The target is a polyketide cyclase/dehydrase from Halobacteria.

Target sequence: MATTTIEETHVSKVFVAADYRTVWEYITDPMNVPECYPNWTTSVAPEKRHYRGVGTRGDEFTMTPHLDEESGVVDFEIDAGSPVERPRSRLFAIDEHHCLLIHLAVRWEGVDDHGWQEHKRETDEDLGRMKRLVEIDS

Starting nanobody, numbered sequentially along the chain: QVQLVESGGGMVQPGGSLRLSCAASGFTLSRKRTSWVRRAPGKGPEWVSTIQRDNGATNYADSVKGRFTISRDNAKNTLYLQMNSLKPEDTALYYCAALGIKRSNTHWGQGTQVTVSS

This is the structural model for those sequences.
Amino acid sequence: MATTTIEETHVSKVFVAADYRTVWEYITDPMNVPECYPNWTTSVAPEKRHYRGVGTRGDEFTMTPHLDEESGVVDFEIDAGSPVERPRSRLFAIDEHHCLLIHLAVRWEGVDDHGWQEHKRETDEDLGRMKRLVEIDS
Amino acid sequence: QVQLVESGGGMVQPGGSLRLSCAASGFTLSRKRTSWVRRAPGKGPEWVSTIQRDNGATNYADSVKGRFTISRDNAKNTLYLQMNSLKPEDTALYYCAALGIKRSNTHWGQGTQVTVSS
């Protein structure tokens, strides 16, 4: 029986100085993923029912958004021909001009301690990058 | 004043080539994700190609991959689409678009017509 502890999870969070609609439209557009996550995604292209992505190692994957604007759910389903992954993010309006964006990472099987520490750092950096891009361009 | 102006369209025989240009003014093109979108007669808009802001990464619709090349000249603030091995199915009005963070800030050109017929 597997046991998950707090050390097996990581929550990244940023306070974004922009209105809810602006942040929502930015973070839910998969075409923005390459600039938000440059460490793992090179490009994303729309398809009829999903998006096709290319990773930084040349690997192809399918991305399918699962979104709920009212509840702030931003889950992108990632299918690379292996078990489907579903990174989880949430967006909360704090007031008319401020939002909280959070992302939950759960340590996956097979990652070593160094890889997990790097993933946590990269996820914090990715959210920080998204905050800066929205705030500068808004 | 922000403006995008497409040019380079025209009539061409199947198998021919055309190069479309999109000159931007009033903003720096490399600071925006920019795309080519086409609208064939009687159809809705179809995404063709995108070049990402800053790093210049590119991607293409399957229908044009290997035949079309998007590029950006930062010194001229101009987006290009090199279209080779053209087919009748490529007949469309071609627009360039520069995407802002707010969708209301997306800028579109007027379009340039490409007609591929024997």

Every structure and binding outcome here comes from prediction, not measurement.

## Variant 1

The interaction made by K32Y+R33K+Q52G is predicted to lose strength against the starting design, which remains the parent. In that parent, binder Arg33 in CDR1 forms a salt bridge with target Asp29 and hydrogen-bonds to Asn32 and the Met31 backbone. Binder Gln52 in CDR2 rests on target Pro34, while binder Lys32 only grazes target Asp137.

The variant cannot be placed reliably on the target. Lysine offers fewer hydrogen bond donors than arginine, and glycine has no side chain to lay against a proline, so either change may contribute.

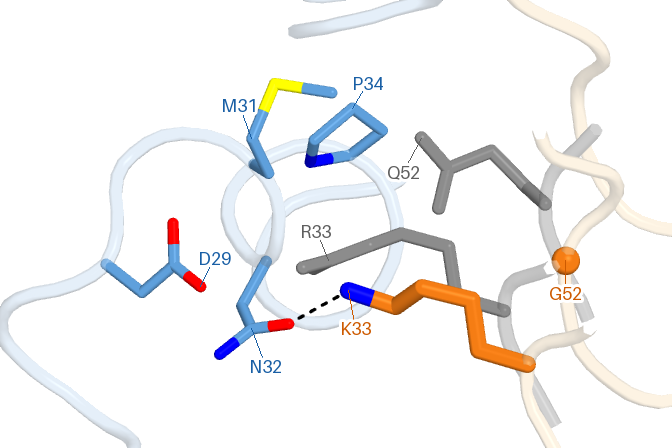
R33K and Q52G near target Asp29, Met31, Asn32 and Pro34, with old side chains gray, new ones orange and target residues blue. Each close-up shows one of several predicted models, with close polar atoms joined by dashes; some don't hold up in repeat predictions, and the text doesn't count them.

## Variant 2

The predicted affinity of K32L+N59D+R103N trails that of the parent. Binder Asn59 originally hydrogen-bonds to target Ser43 and lies against Ala45, both on a strand. In CDR3, binder Arg103 meets target Glu25 through packing and a backbone hydrogen bond. No dependable complex emerges for the variant. Adding a charge beside the strand or shortening the arginine could be costly, but the substitutions cannot be judged separately.

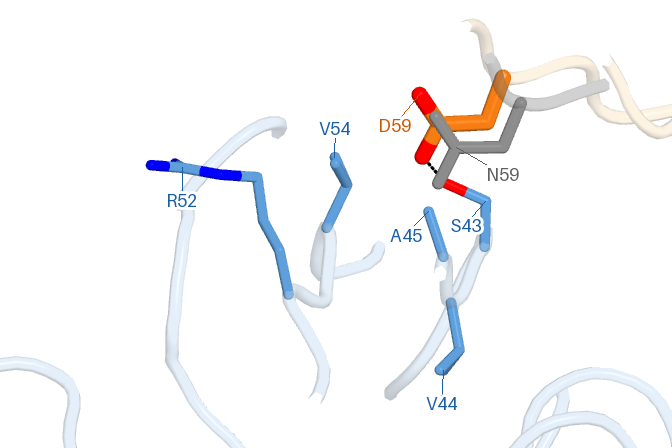
N59D beside target Ser43, Val44 and Ala45.

## Variant 3

Q52L+L99Q+K102R is predicted to strengthen binding and becomes the parent. Where binder Lys102 in CDR3 simply leans on target Thr22, Arg102 also lies against target Arg21 and forms salt bridges with Asp19 and Glu25. Binder Leu52 keeps the contact with target Pro34 and extends it to Glu35. Binder Gln99 brushes target Asp29, whereas Leu99 has no lasting contact.

Nearby, binder Arg53 and Asn55 gain hydrogen bonds to the target backbone, although binder Thr50 leaves target Met31. Arginine's broad charged group plausibly suits the acidic patch, but the credit belongs to the whole set.

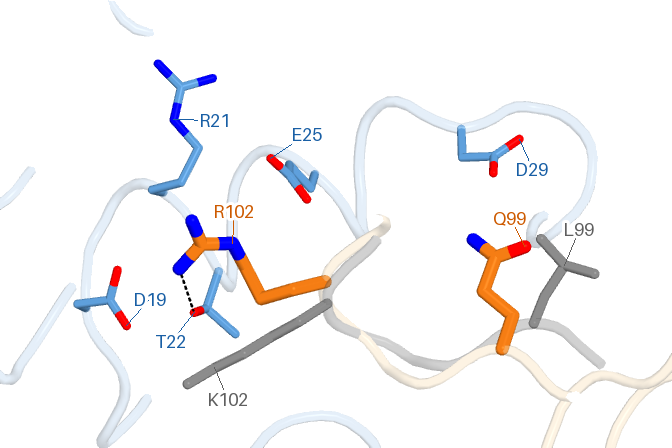
K102R and L99Q with target Asp19, Arg21, Thr22, Glu25 and Asp29.

## Variant 4

Versus the parent, R53N+T58L is expected to be a far weaker binder. Binder Arg53 in CDR2 links two target helices, forming a salt bridge with Glu35 and a hydrogen bond to the Leu133 backbone. Binder Thr58 hardly reaches target Ser43. The variant has no reliable bound model, but losing the arginine's charge and length seems the likelier cause.

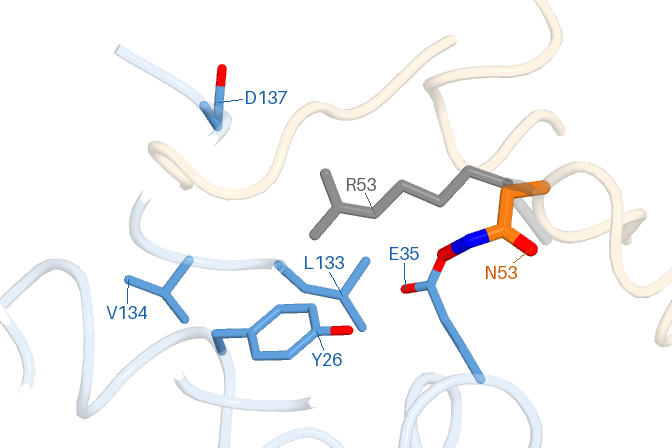
R53N among target Tyr26, Glu35, Leu133 and Asp137.

## Variant 5

D54S+N105D binds better than the parent in the prediction, and both substitutions are carried forward. Binder Asp54 only skims target Leu133, whereas Ser54 hydrogen-bonds to target Glu35 through both backbone and side chain. Replacing a carboxylate with a hydroxyl may also ease repulsion from that glutamate. Binder position 105 makes no steady contact before or after, though it could still contribute, and binder Ile101 loses a backbone hydrogen bond to target Asp137.

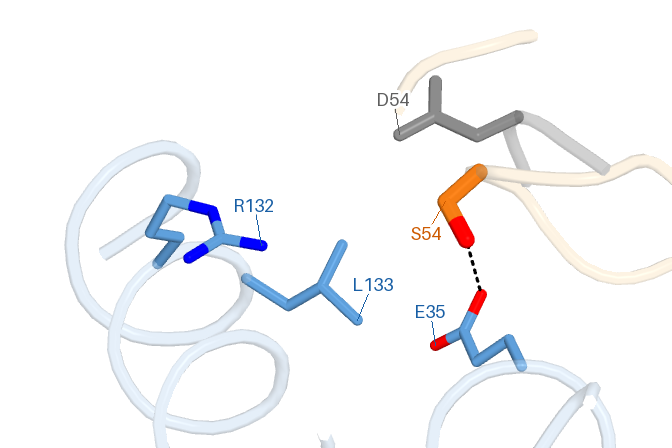
D54S beside target Glu35, Arg132 and Leu133.

## Variant 6

The computed affinity of R33M+S54H+T58S is about the same as the parent's, so the parent stays. Binder Met33 gives up the arginine's bonds to target Asp29 and Asn32 and settles against target Met31. Binder His54 retains a hydrogen bond to target Glu35, and binder Ser58 drops the threonine's marginal contacts. The nonpolar packing, along with a new hydrogen bond from binder Gln99 to target Asp29, may offset the missing salt bridge.

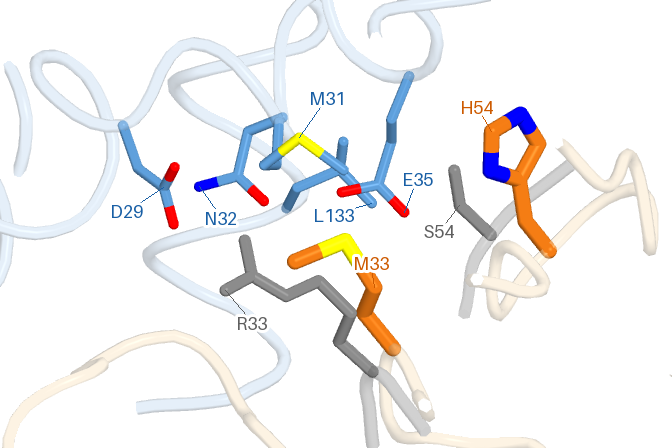
R33M and S54H with target Asp29, Met31, Asn32 and Glu35.

## Variant 7

The modelled interaction of R33N loses strength against the parent. Binder Asn33 still hydrogen-bonds to target Asn32 but cannot form the salt bridge with Asp29. Binder Gln99 again picks up target Asp29, apparently without making up the loss. A short, neutral amide seems to supply neither arginine's charge pairing nor methionine's packing.

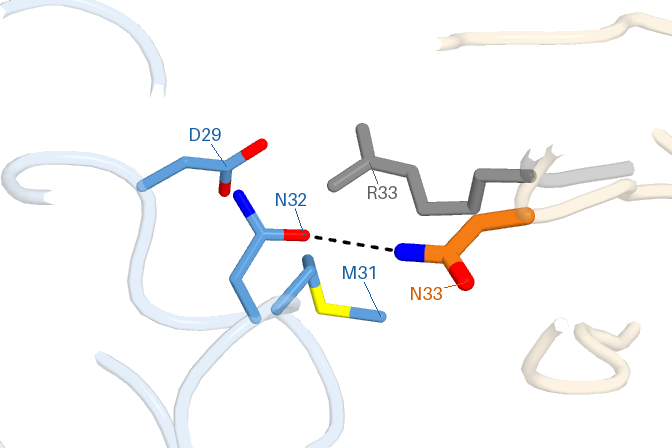
R33N near target Asp29, Met31 and Asn32.

## Variant 8

The affinity predicted for R33A falls below that of the parent. Binder Ala33 has no lasting contact with the target, so the bonds to target Asp29 and Asn32 both disappear. Binder Arg53 also lets go of target Leu133. Together with the asparagine result, this suggests that position 33 needs a long side chain.

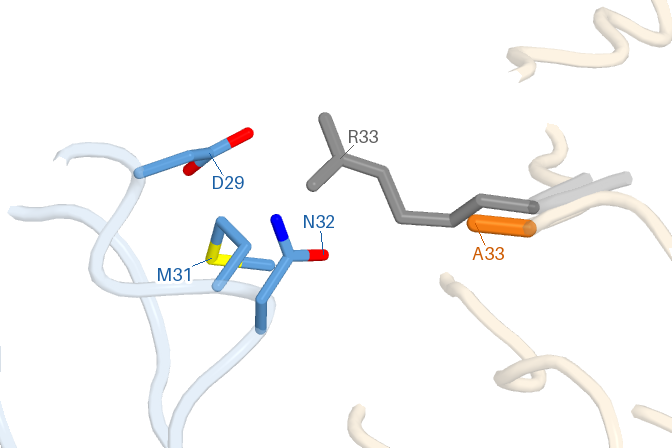
R33A near target Asp29, Met31 and Asn32.

## Variant 9

L52V is predicted to weaken binding relative to the parent. Binder Val52 sits against target Pro34 and Glu35 just as leucine does, so its own contacts do not explain the result. The shorter, beta-branched side chain may seat CDR2 differently, since neighbouring binder Arg53 loses its packing against target Leu133.

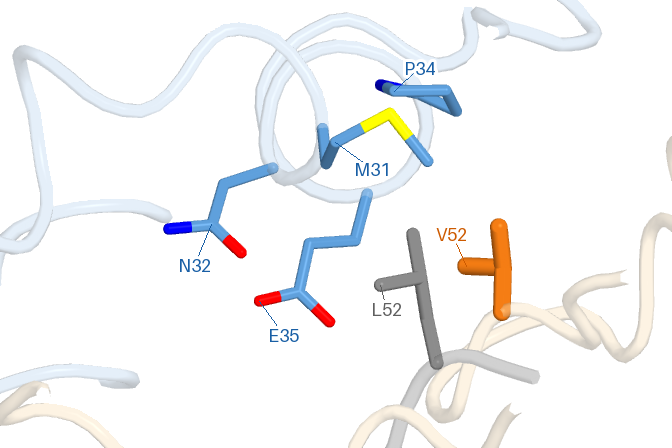
L52V with target Met31, Asn32, Pro34 and Glu35.

## Variant 10

Compared with the parent, N55M+R102N is expected to be much the weaker binder. Binder Asn55 hydrogen-bonds to the backbone of target Pro34, and binder Arg102 pairs with target Glu25 while lying along Arg21 and Thr22. The variant's placement is uncertain, but methionine cannot donate that side-chain hydrogen bond and asparagine cannot make the salt bridge. CDR2 and CDR3 may therefore both lose their hold.

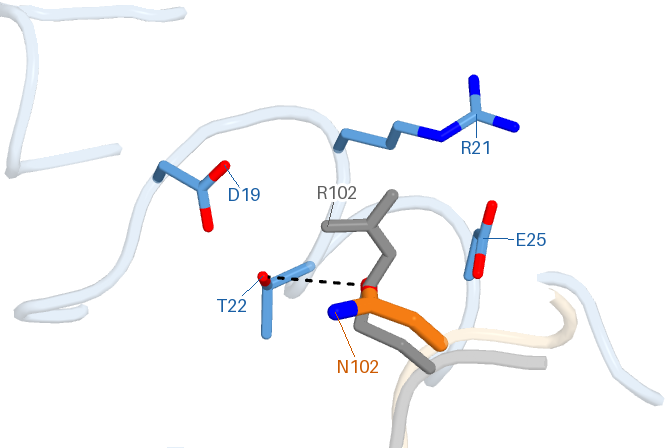
R102N beside target Asp19, Arg21, Thr22 and Glu25.

## Variant 11

As modelled, L29F binds better than the parent and replaces it. Neither leucine nor phenylalanine at this binder position in CDR1 touches the target consistently, so direct contacts offer no explanation. The aromatic ring might support the loop from within the nanobody, although that is conjecture.

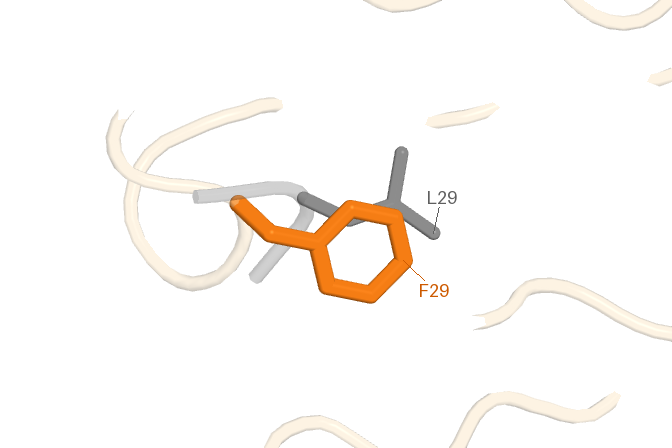
L29F, with no target residue close enough to be drawn.

## Variant 12

The predicted affinity of R53K is about level with that of the parent, which is retained. Binder Lys53 keeps the salt bridge to target Glu35 and trades the arginine's contacts with Leu133 for a salt bridge to Asp137. Either long, positive side chain appears to suit this acidic site.

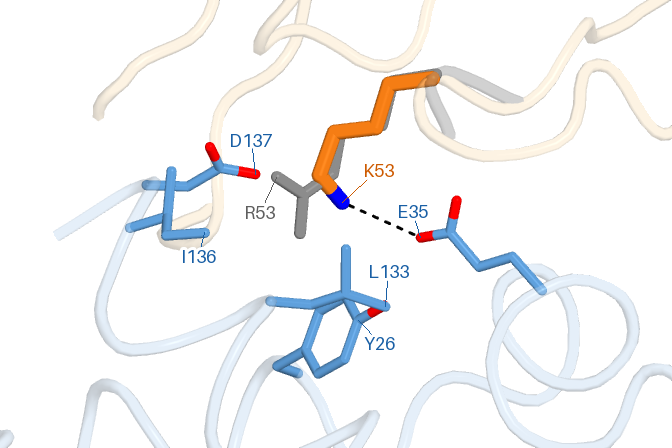
R53K among target Glu35, Leu133, Ile136 and Asp137.

## Variant 13

The interaction made by A57I+D105N is predicted to be far weaker than the parent's. Binder Ala57 lightly touches target Pro34 and Thr42, while Ile57 presses against Pro34. Binder Asn55 loses its hydrogen bond to that proline's backbone, and binder Asn59 loses packing with target Val44, so the added bulk may displace CDR2.

Binder Asn105 removes a like-charge approach to target Asp137. That looks helpful, but its separate effect is unknown.

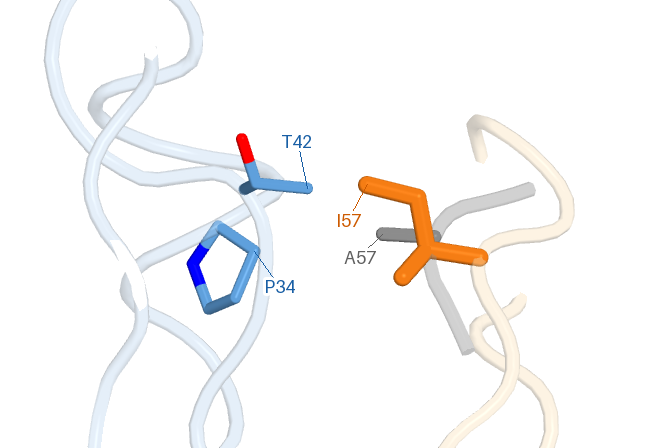
A57I beside target Pro34 and Thr42.

## Variant 14

The computed affinity of R31Y+R53L trails the parent's by a wide margin. Neither new side chain keeps a steady contact. Binder Arg31 has only glancing contacts with target Ile136 and Asp137 to lose, whereas replacing binder Arg53 removes the bonds to target Glu35 and Leu133. Since lysine is tolerated at position 53, loss of the positive charge is a plausible main cause.

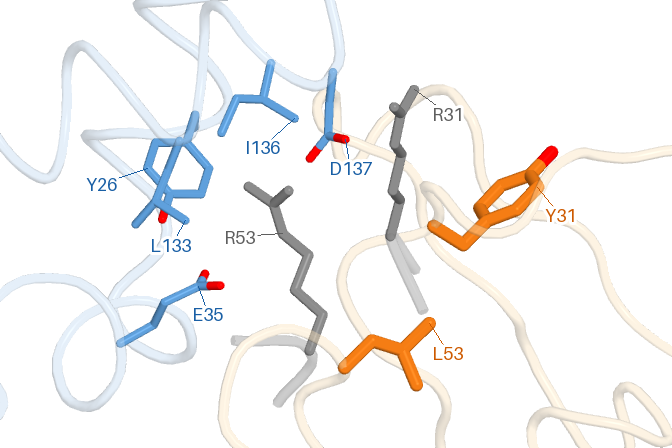
R53L and R31Y with target Glu35, Leu133, Ile136 and Asp137.

## Variant 15

R33E+N55P is predicted to weaken binding greatly, and it yields no trustworthy bound arrangement. Binder Glu33 would put a negative charge where arginine pairs with target Asp29. Binder Pro55 would remove the hydrogen bond to target Pro34 and constrain the CDR2 backbone. Either could account for the decline.

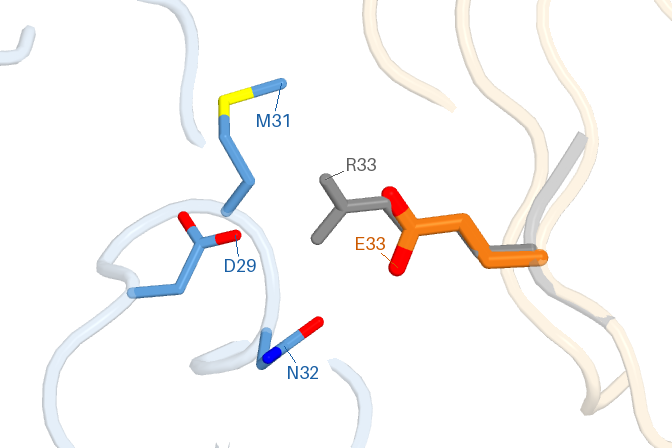
R33E near target Asp29, Met31 and Asn32.

## Variant 16

Versus the parent, R53Y+N59L+R102Y is expected to be the weaker binder by far. Tyrosines cannot reproduce the salt bridges from binder Arg53 to target Glu35 and from binder Arg102 to target Glu25. Nor can leucine replace the hydrogen bond from binder Asn59 to the backbone of target Val44. These losses are inferred, because the variant's position on the target is unresolved.

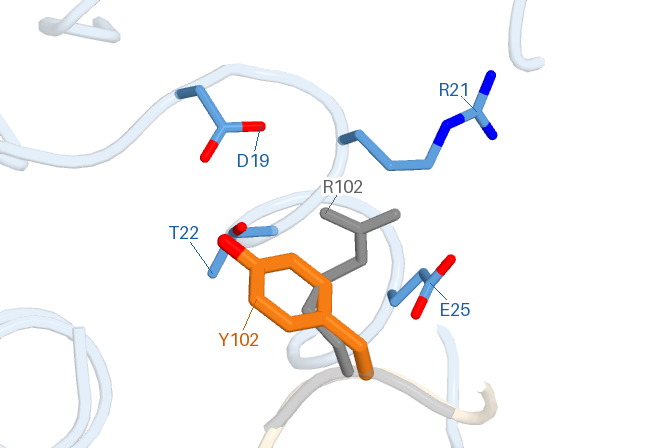
R102Y, laid onto the parent's pose, beside target Asp19, Arg21, Thr22 and Glu25.

## What the target wants

The best design carries L29F+Q52L+D54S+L99Q+K102R+N105D, from variants 3, 5 and 11, and is predicted to bind far better than the start.

Final sequence: QVQLVESGGGMVQPGGSLRLSCAASGFTFSRKRTSWVRRAPGKGPEWVSTILRSNGATNYADSVKGRFTISRDNAKNTLYLQMNSLKPEDTALYYCAAQGIRRSDTHWGQGTQVTVSS

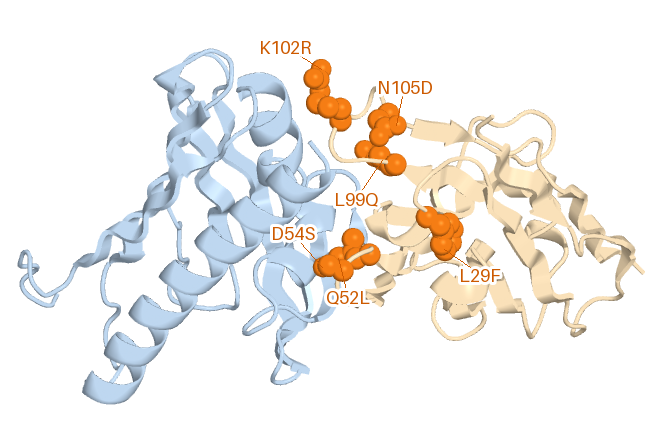
The whole final complex, with the target pale blue, the binder pale orange and side chains that differ from the start as orange spheres.

The predictions favor long, positive side chains facing the acidic residues of the target's helices: binder Arg33 at target Asp29, arginine or lysine at binder position 53 at target Glu35, and binder Arg102 at target Glu25. Methionine at position 33 is tolerated in one combination, so packing may be able to stand in for charge there.

Around target Pro34 and Glu35, they favor leucine over valine at binder position 52, with neutral hydrogen-bonding residues at 54 and 55. Binder Trp47 and Ile101 add packing against target Met31 and Tyr26 respectively, though neither is varied. Binder Phe29 is preferred to leucine despite making no steady contact.

The predictions disfavor short side chains at binder position 33. On the less direct evidence of combined substitutions, they also argue against a negative charge at 33, uncharged residues at 53 or 102, loss of the asparagines at 55 and 59, and added bulk at 57.